A glutamine on a helix of the target, flanked by two nearby arginines, lies where the antibody's heavy and light chains meet. The target is a bacterial helix-turn-helix domain protein, and the binder is an antibody Fv. Every structure and binding effect discussed here is a model's prediction, and none has been measured.

Target sequence: MTAADDHLNALFKALGDSTRRRIIDELSRRSRQSLFEIHTRVLQEYGVDLTRQAFSRHLSALEAAGVLVVEWQGTTKLHSLNTKPLVELRSGWLSKFGENE

Starting Fv: VH: EVQLVQSGAEVKKPGASVKVSCKASGYSFLDLDMHWVRQAPGQGLEWIGGILPYNGETKYRQKFQGRVTMTADTSTSTVYMELSSLRSEDTAVYYCAREDFPDDDTDDIIPMAVWGQGTLVTVSS VL: DVQVTQSPSSLSASVGDRVTITCRSSQSLADRDGYNFLSWYLHKPGKAPQLLIYEASNRASGVPDRFSGSGSGTDFTLTISSLQPEDFATYYCMQNANTLLTFGQGTKVEIK

Predicted structure:
Amino acid sequence: MTAADDHLNALFKALGDSTRRRIIDELSRRSRQSLFEIHTRVLQEYGVDLTRQAFSRHLSALEAAGVLVVEWQGTTKLHSLNTKPLVELRSGWLSKFGENE
Amino acid sequence: EVQLVQSGAEVKKPGASVKVSCKASGYSFLDLDMHWVRQAPGQGLEWIGGILPYNGETKYRQKFQGRVTMTADTSTSTVYMELSSLRSEDTAVYYCAREDFPDDDTDDIIPMAVWGQGTLVTVSS
Amino acid sequence: DVQVTQSPSSLSASVGDRVTITCRSSQSLADRDGYNFLSWYLHKPGKAPQLLIYEASNRASGVPDRFSGSGSGTDFTLTISSLQPEDFATYYCMQNANTLLTFGQGTKVEIK
């Protein structure tokens, strides 16, 4: 198992959850959001009732997969989407599927 | 290093209201829920509700709905719990408790990690 | 509401004993990634409750390693490997798998 395989596996694991995909969608619309901002907007739009602790595990999984950019404003951790791994997946392994269109 | 300091003991008559305060010191993390938990004599711990100080969002256990109001003053890092229409069975020690972050990772929330010292509320005629 | 029920309600033990307390939930406390939202607290008269274990098995900072948590889904266990004099207290499990938090009824550990 190579380091590239481990990274790709982490990315697919992170994308394999609907809540995490909804977080990605929300961050594509608005950057620099705190945990509570993302939580409120995602759960409000989709009607899912998760505690902030349960929700925070999703942010941790996305960060571990390299899908987030994190910065601090005072004591508040702000999250933005890092599209680089997603672009690399689209232009790499996925690019060969659909070439005959 | 976060401490929660609660207001002092209260003695109230049935039908009155009580308002207990809980002041946080140390870091200020407005993203963290403050919870209220009580223990009546001879009873276990009972969750009353919680509040997110940043936006004032609250959640209450149904048996307290309509009698409890939780508020926050973010400028003083203080949360309040007001319980109205007091009965003798509301006699209890009331605790505030807050979530916390281990090791400065604000995405790694630990539930009810920091507790206040407790406030005795006695309801007697 | 999610119910959590502890067993036993009380027990007597001696210093050095291994103590096991169980907590059972009416619903699974696990998320899809296998995180279990169950915590354990220690409570002594006149003191504030103290967090021991969170997410079923993670020891809180400063908690001695004689305390351990295990279990998943609906069945959880707190183990004290060698009971110390300061461990005589009432222990509570608490679930936060949803936003209406619930404590178990408590288990009193008494000196034999």

Binder residues are marked HC (heavy chain) or LC (light chain), and unmarked residues belong to the target. Numbering runs sequentially along each chain, without an antibody scheme. Our glutamine is Q53, and its arginines are R52 and R57. We compare each mutant with the reference, meaning the best design so far, beginning with the starting Fv.

## HC D33->N

Q: If HC D33->N in CDR-H1 were adopted, would it be worth keeping for binding purposes?

A: Not especially; predicted binding barely changes. The aspartate forms a salt bridge with target R52, which the neutral asparagine only grazes. The pose also shifts: among other changes, the HC D31 backbone gains a hydrogen bond to R52, while HC D105 loses its salt bridge to K77. Gains may offset losses, so we cannot read off the value of the original charge pair. The reference stands.

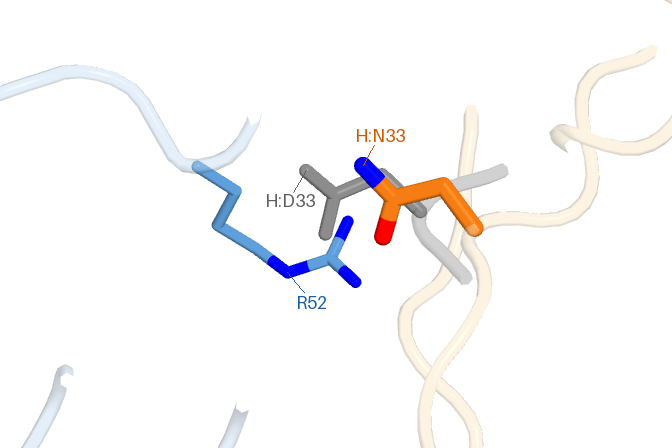
HC D33->N beside target R52, with the old side chain gray, the new one orange and the target blue. Each close-up shows one of several predicted models, with close polar atoms joined by dashes; the text counts only contacts that most of the models share.

## HC E99->D

Q: Is the HC E99->D mutant, altered in CDR-H3, predicted to hold onto the target as well as before?

A: Yes, and the prediction is even better. Neither acid makes steady contact with the target. Further along the loop, however, HC D108 gains packing against R57 and a hydrogen bond to S60, and the HC I109 backbone bonds to S56, although HC D105 loses its salt bridge to K77. The shorter side chain may act indirectly, by changing how the loop sits. This mutant becomes the reference.

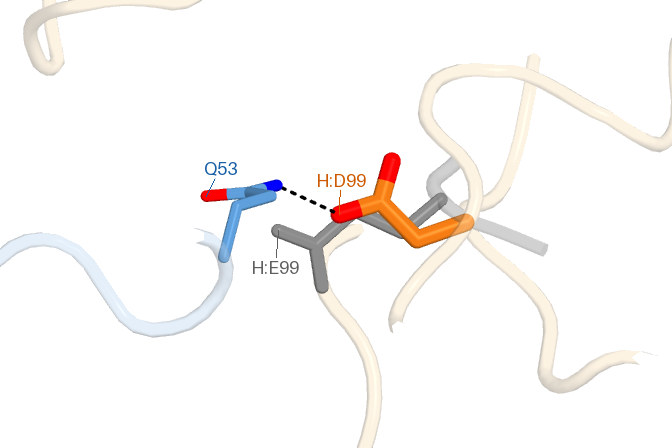
HC E99->D, shown with target Q53.

## LC R32->S

Q: Is the LC R32->S mutant, altered in CDR-L1, predicted to bind less well than the reference?

A: No, comparable binding is predicted. The arginine forms a salt bridge with target D17 and a hydrogen bond to the G16 backbone. Serine replaces these with a hydrogen bond to D17, so a small polar group seems an adequate partner for this loop. We keep the reference.

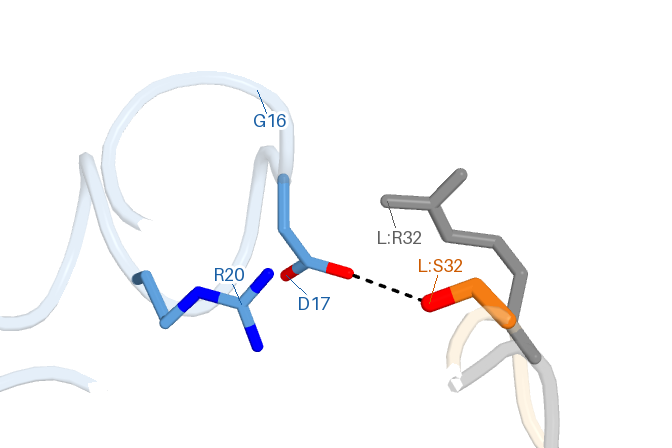
LC R32->S with target G16, D17 and R20.

## HC I109->P

Q: Would HC I109->P in CDR-H3 be worth keeping for the sake of binding?

A: Not especially; modelled binding hardly moves. Isoleucine rests against target L35, R52, Q53 and S56, and its backbone hydrogen-bonds to S56. Proline gives up S56 but keeps the rest of that packing. Its nonpolar ring presumably covers enough of the same surface. The isoleucine stays.

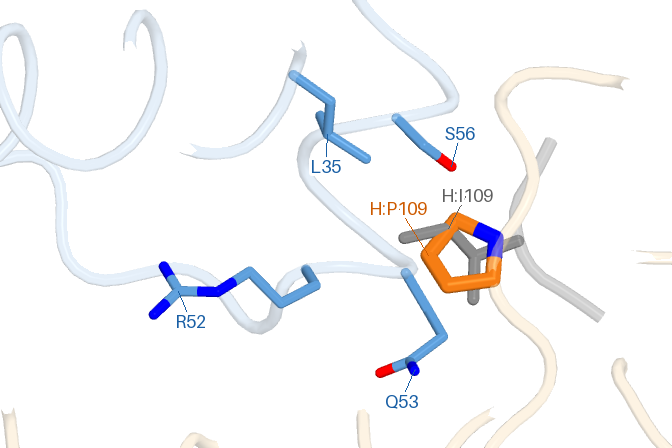
HC I109->P with target L35, R52, Q53 and S56.

## LC F37->L

Q: With LC F37->L in CDR-L1, is the antibody expected to hold onto the target as well as before?

A: No, it is predicted to hold on less well. The phenylalanine ring lies across Q53, A54 and R57 on the target helix. Leucine only brushes Q53 and R57, and nearby LC R32 loses its bond to the G16 backbone. Both side chains are hydrophobic, which suggests that the ring's reach and flat face are what matter. We keep phenylalanine.

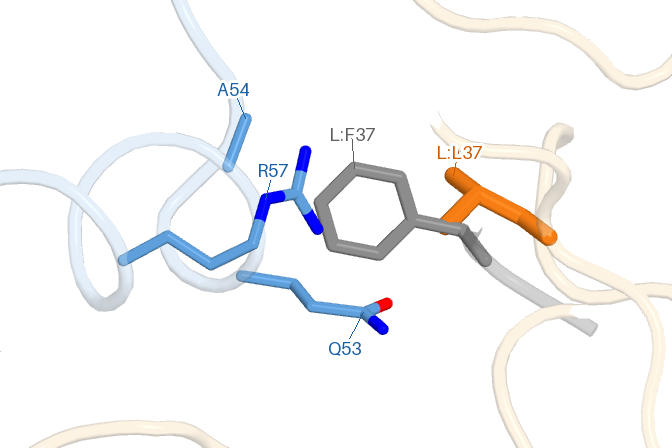
LC F37->L with target Q53, A54 and R57.

## HC Y27->R

Q: Is the HC Y27->R mutant, altered in CDR-H1, expected to bind less well than the reference?

A: No, similar binding is expected. Tyrosine leans on target T75, and arginine does the same. A contact that accepts either an aromatic ring or a long charged chain probably depends little on their specific chemistry. The reference is unchanged.

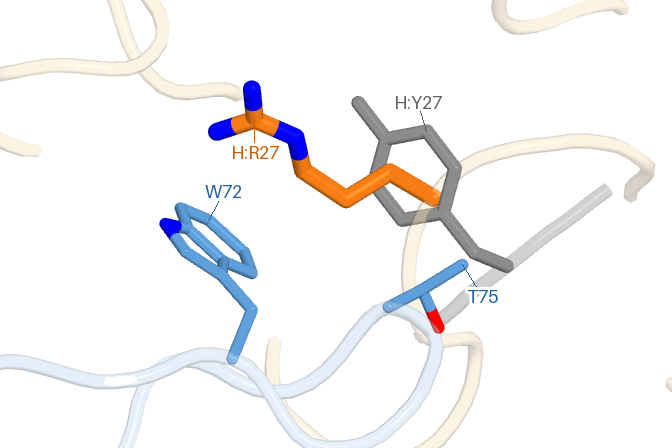
HC Y27->R with target W72 and T75.

## LC A97->L

Q: If we adopted LC A97->L in CDR-L3, would it earn its place?

A: Yes, predicted binding improves with it. Alanine scarcely reaches target T51. Leucine settles against L50, and its backbone hydrogen-bonds to the T51 backbone, while neighbouring LC N98 gains a bond to the D49 backbone. The larger nonpolar side chain plausibly seats CDR-L3 along this target loop.

Across the interface, HC D105 regains its salt bridge to K77, while the CDR-H3 contacts that arrived with HC E99->D disappear. We carry the leucine forward in the new reference.

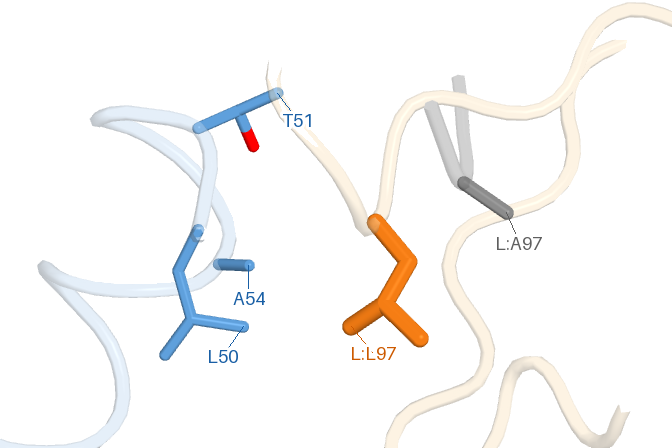
LC A97->L with target L50, T51 and A54.

## HC Y54->R

Q: Is HC Y54->R in CDR-H2 expected to leave the antibody holding on as well as before?

A: Yes, just as well, by prediction. Both residues lie against target F36, although HC D31 loses its own contact with that ring. Arginine's flat, charged end is generally a good partner for an aromatic face, which may let it stand in for tyrosine. The reference keeps its tyrosine.

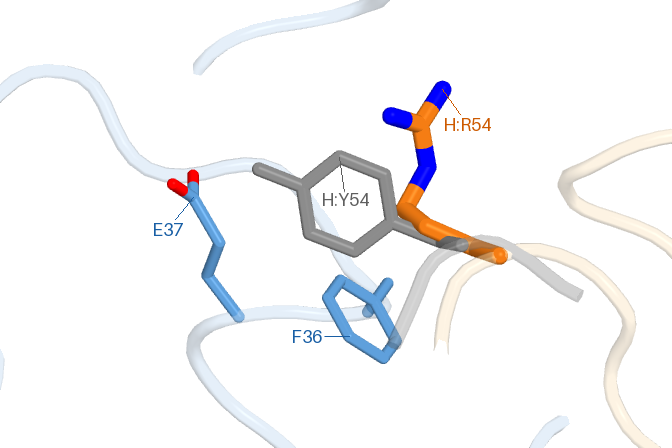
HC Y54->R with target F36 and E37.

## LC L97->F

Q: Is weaker binding predicted for LC L97->F in CDR-L3?

A: No, the computed binding is comparable. Phenylalanine preserves leucine's contact with target L50 and the backbone bond to T51, and it also reaches A54. Touching more of the target does not automatically make a design better. Leucine remains in the reference.

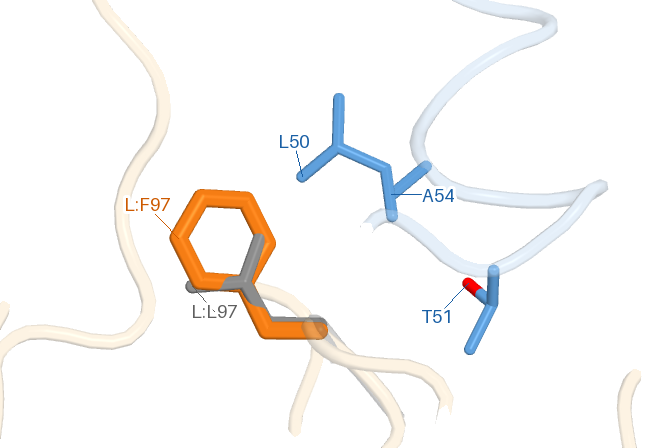
LC L97->F with target L50, T51 and A54.

## LC L97->Y

Q: Would LC L97->Y, at the same position, be worth adopting?

A: Not especially; predicted binding is much the same. Like phenylalanine, tyrosine keeps the contacts with target L50 and T51 and adds A54, with no new hydrogen bond from its hydroxyl. Together these mutants suggest that the position needs enough bulk to reach L50, and that more adds little. We stay with leucine.

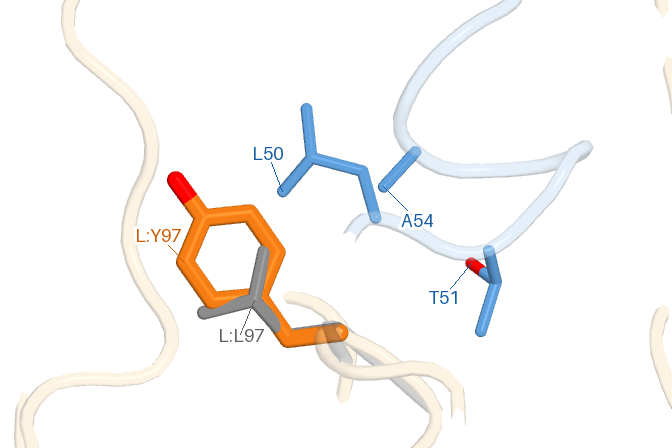
LC L97->Y with target L50, T51 and A54.

## HC D107->Q

Q: Is the HC D107->Q mutant, altered in CDR-H3, predicted to grip the target as well as the reference does?

A: No, its modelled grip is weaker. The aspartate nestles against target K77 in a salt bridge, hydrogen-bonds to H79, and bonds through its backbone to S56. Glutamine loses all of this and merely skims W72 and T75, and the HC D105 salt bridge to K77 goes too. The aspartate does sit close to the like charge of E63, but relieving that repulsion apparently cannot repay the loss. We keep the aspartate.

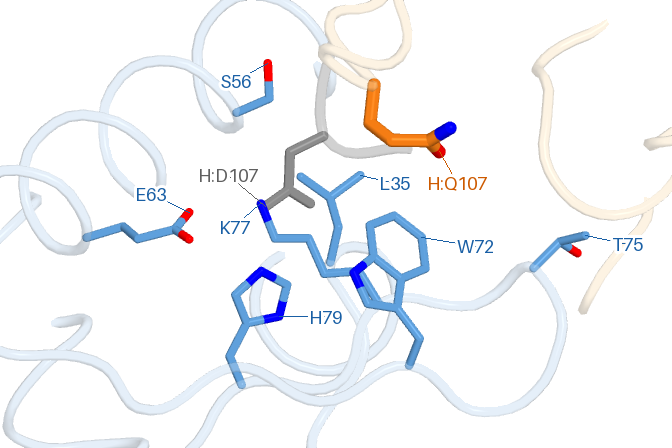
HC D107->Q with target residues including S56, E63, W72, T75, K77 and H79.

## LC N98->K

Q: Is the LC N98->K mutant, altered in CDR-L3, expected to bind less well than the reference?

A: No; better binding is expected. Asparagine hydrogen-bonds to the backbone of target D49, whereas lysine lies against that residue. A positive charge beside an acidic loop residue may be favorable, but no salt bridge appears, so the contacts alone do not explain the gain. The lysine joins the reference.

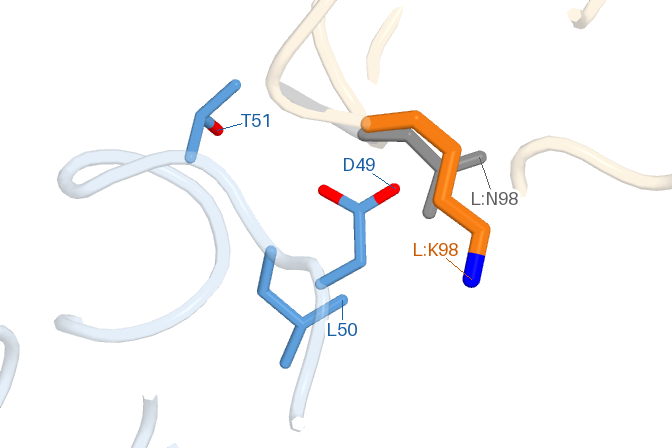
LC N98->K with target D49, L50 and T51.

## HC D107->V

Q: If HC D107->V in CDR-H3 were adopted, would it be worth keeping?

A: No, predicted binding declines with it. Valine still touches target K77, but the salt bridge is gone, as are the hydrogen bonds to H79 and S56. Since both a polar and a nonpolar replacement fall short, the short, negatively charged side chain seems to be what suits the strand residues K77 and H79. The reference stands.

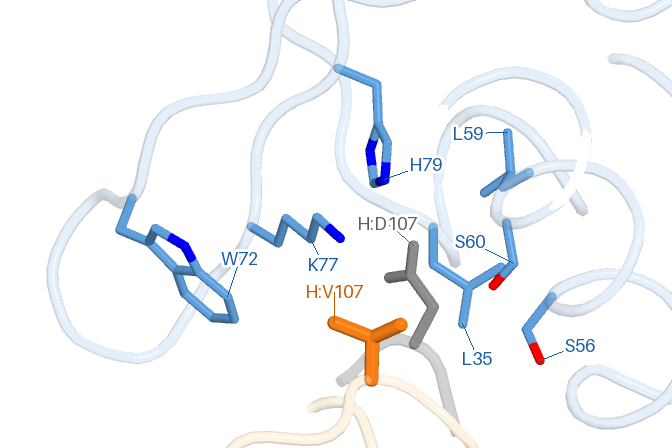
HC D107->V with target residues including S56, K77 and H79.

## HC P111->N

Q: With HC P111->N in CDR-H3, is the antibody still expected to hold on as well?

A: Yes, it is modelled to hold on equally well. Proline sits against target Q53, and asparagine keeps that contact while adding a backbone hydrogen bond to it. Meanwhile HC D107 gains packing with L35 and L59 but loses its backbone bond to S56. The loop appears to exchange contacts of similar worth, and we retain proline.

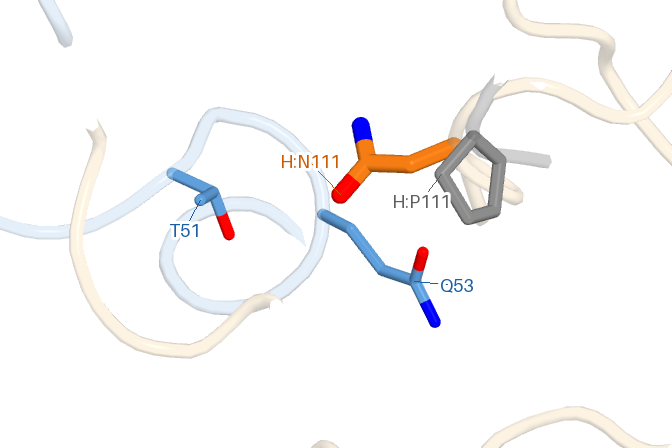
HC P111->N with target T51 and Q53.

## LC R32->S in the current reference

Q: Now that the reference carries LC L97 and LC K98, is weaker binding predicted for LC R32->S?

A: No; better binding is predicted. Here the arginine lies against target D17 and forms a salt bridge with it, and serine again offers a hydrogen bond instead. Elsewhere, HC Y27 gains contact with T75, and HC D107 with L59.

This same substitution makes little difference in the earlier background. The arginine now has no G16 bond to lose, which may make it easier to replace, but the contacts do not settle the reason. A substitution's value can depend on the rest of the design. We keep the serine.

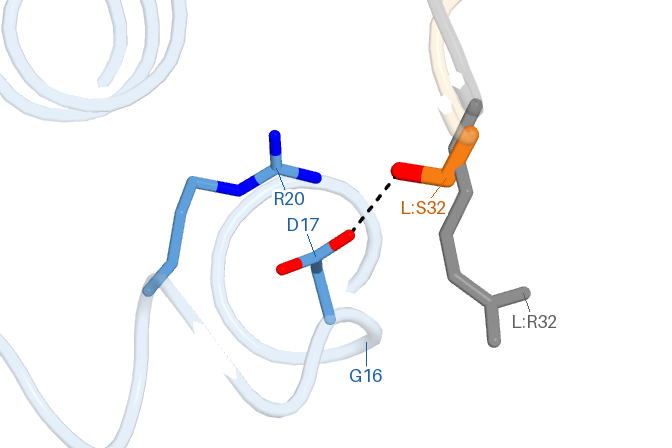
LC R32->S with target G16, D17 and R20.

## What the target asks of a binder

The best design overall combines HC E99->D, LC R32->S, LC A97->L and LC N98->K. It is predicted to bind far better than the starting Fv, and its interface is modelled with confidence.

Final Fv: VH: EVQLVQSGAEVKKPGASVKVSCKASGYSFLDLDMHWVRQAPGQGLEWIGGILPYNGETKYRQKFQGRVTMTADTSTSTVYMELSSLRSEDTAVYYCARDDFPDDDTDDIIPMAVWGQGTLVTVSS VL: DVQVTQSPSSLSASVGDRVTITCRSSQSLADSDGYNFLSWYLHKPGKAPQLLIYEASNRASGVPDRFSGSGSGTDFTLTISSLQPEDFATYYCMQNLKTLLTFGQGTKVEIK

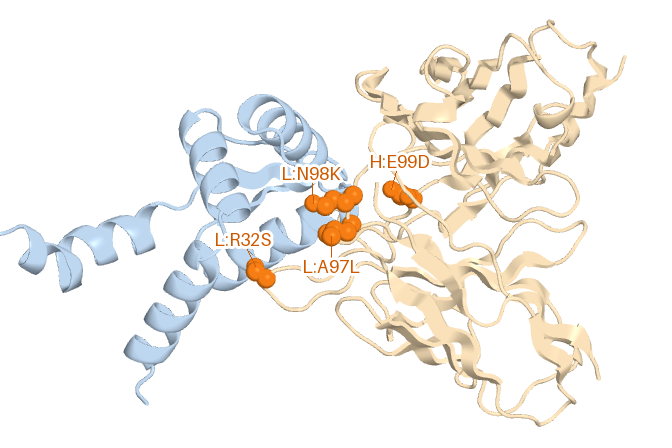
The whole final complex, with the target pale blue, the binder pale orange and the side chains that differ from the start as orange spheres.

The predictions favor a broad aromatic ring at LC 37, covering target Q53, A54 and R57, and an aspartate at HC 107, facing K77 and H79. Along the target loop from D49 to T51, they favor lysine at LC 98 and a bulky side chain at LC 97, where leucine, phenylalanine and tyrosine do about equally well. They also prefer the shorter acid at HC 99, probably for an indirect reason, and serine at LC 32 once the CDR-L3 substitutions are present.

Around these positions, the modelled interface meets the target's arginines with acids: HC D33 and HC E57 at R52, HC D108 and LC E55 at R57, and LC D33 at R20. Of these, only HC D33 is varied, with little net effect, so their individual worth remains open. HC 27, HC 54, HC 109 and HC 111 each tolerate a replacement that preserves most of their packing. What the predictions advise against is shrinking the ring over the target helix, or trading the aspartate beside K77 and H79 for a neutral side chain.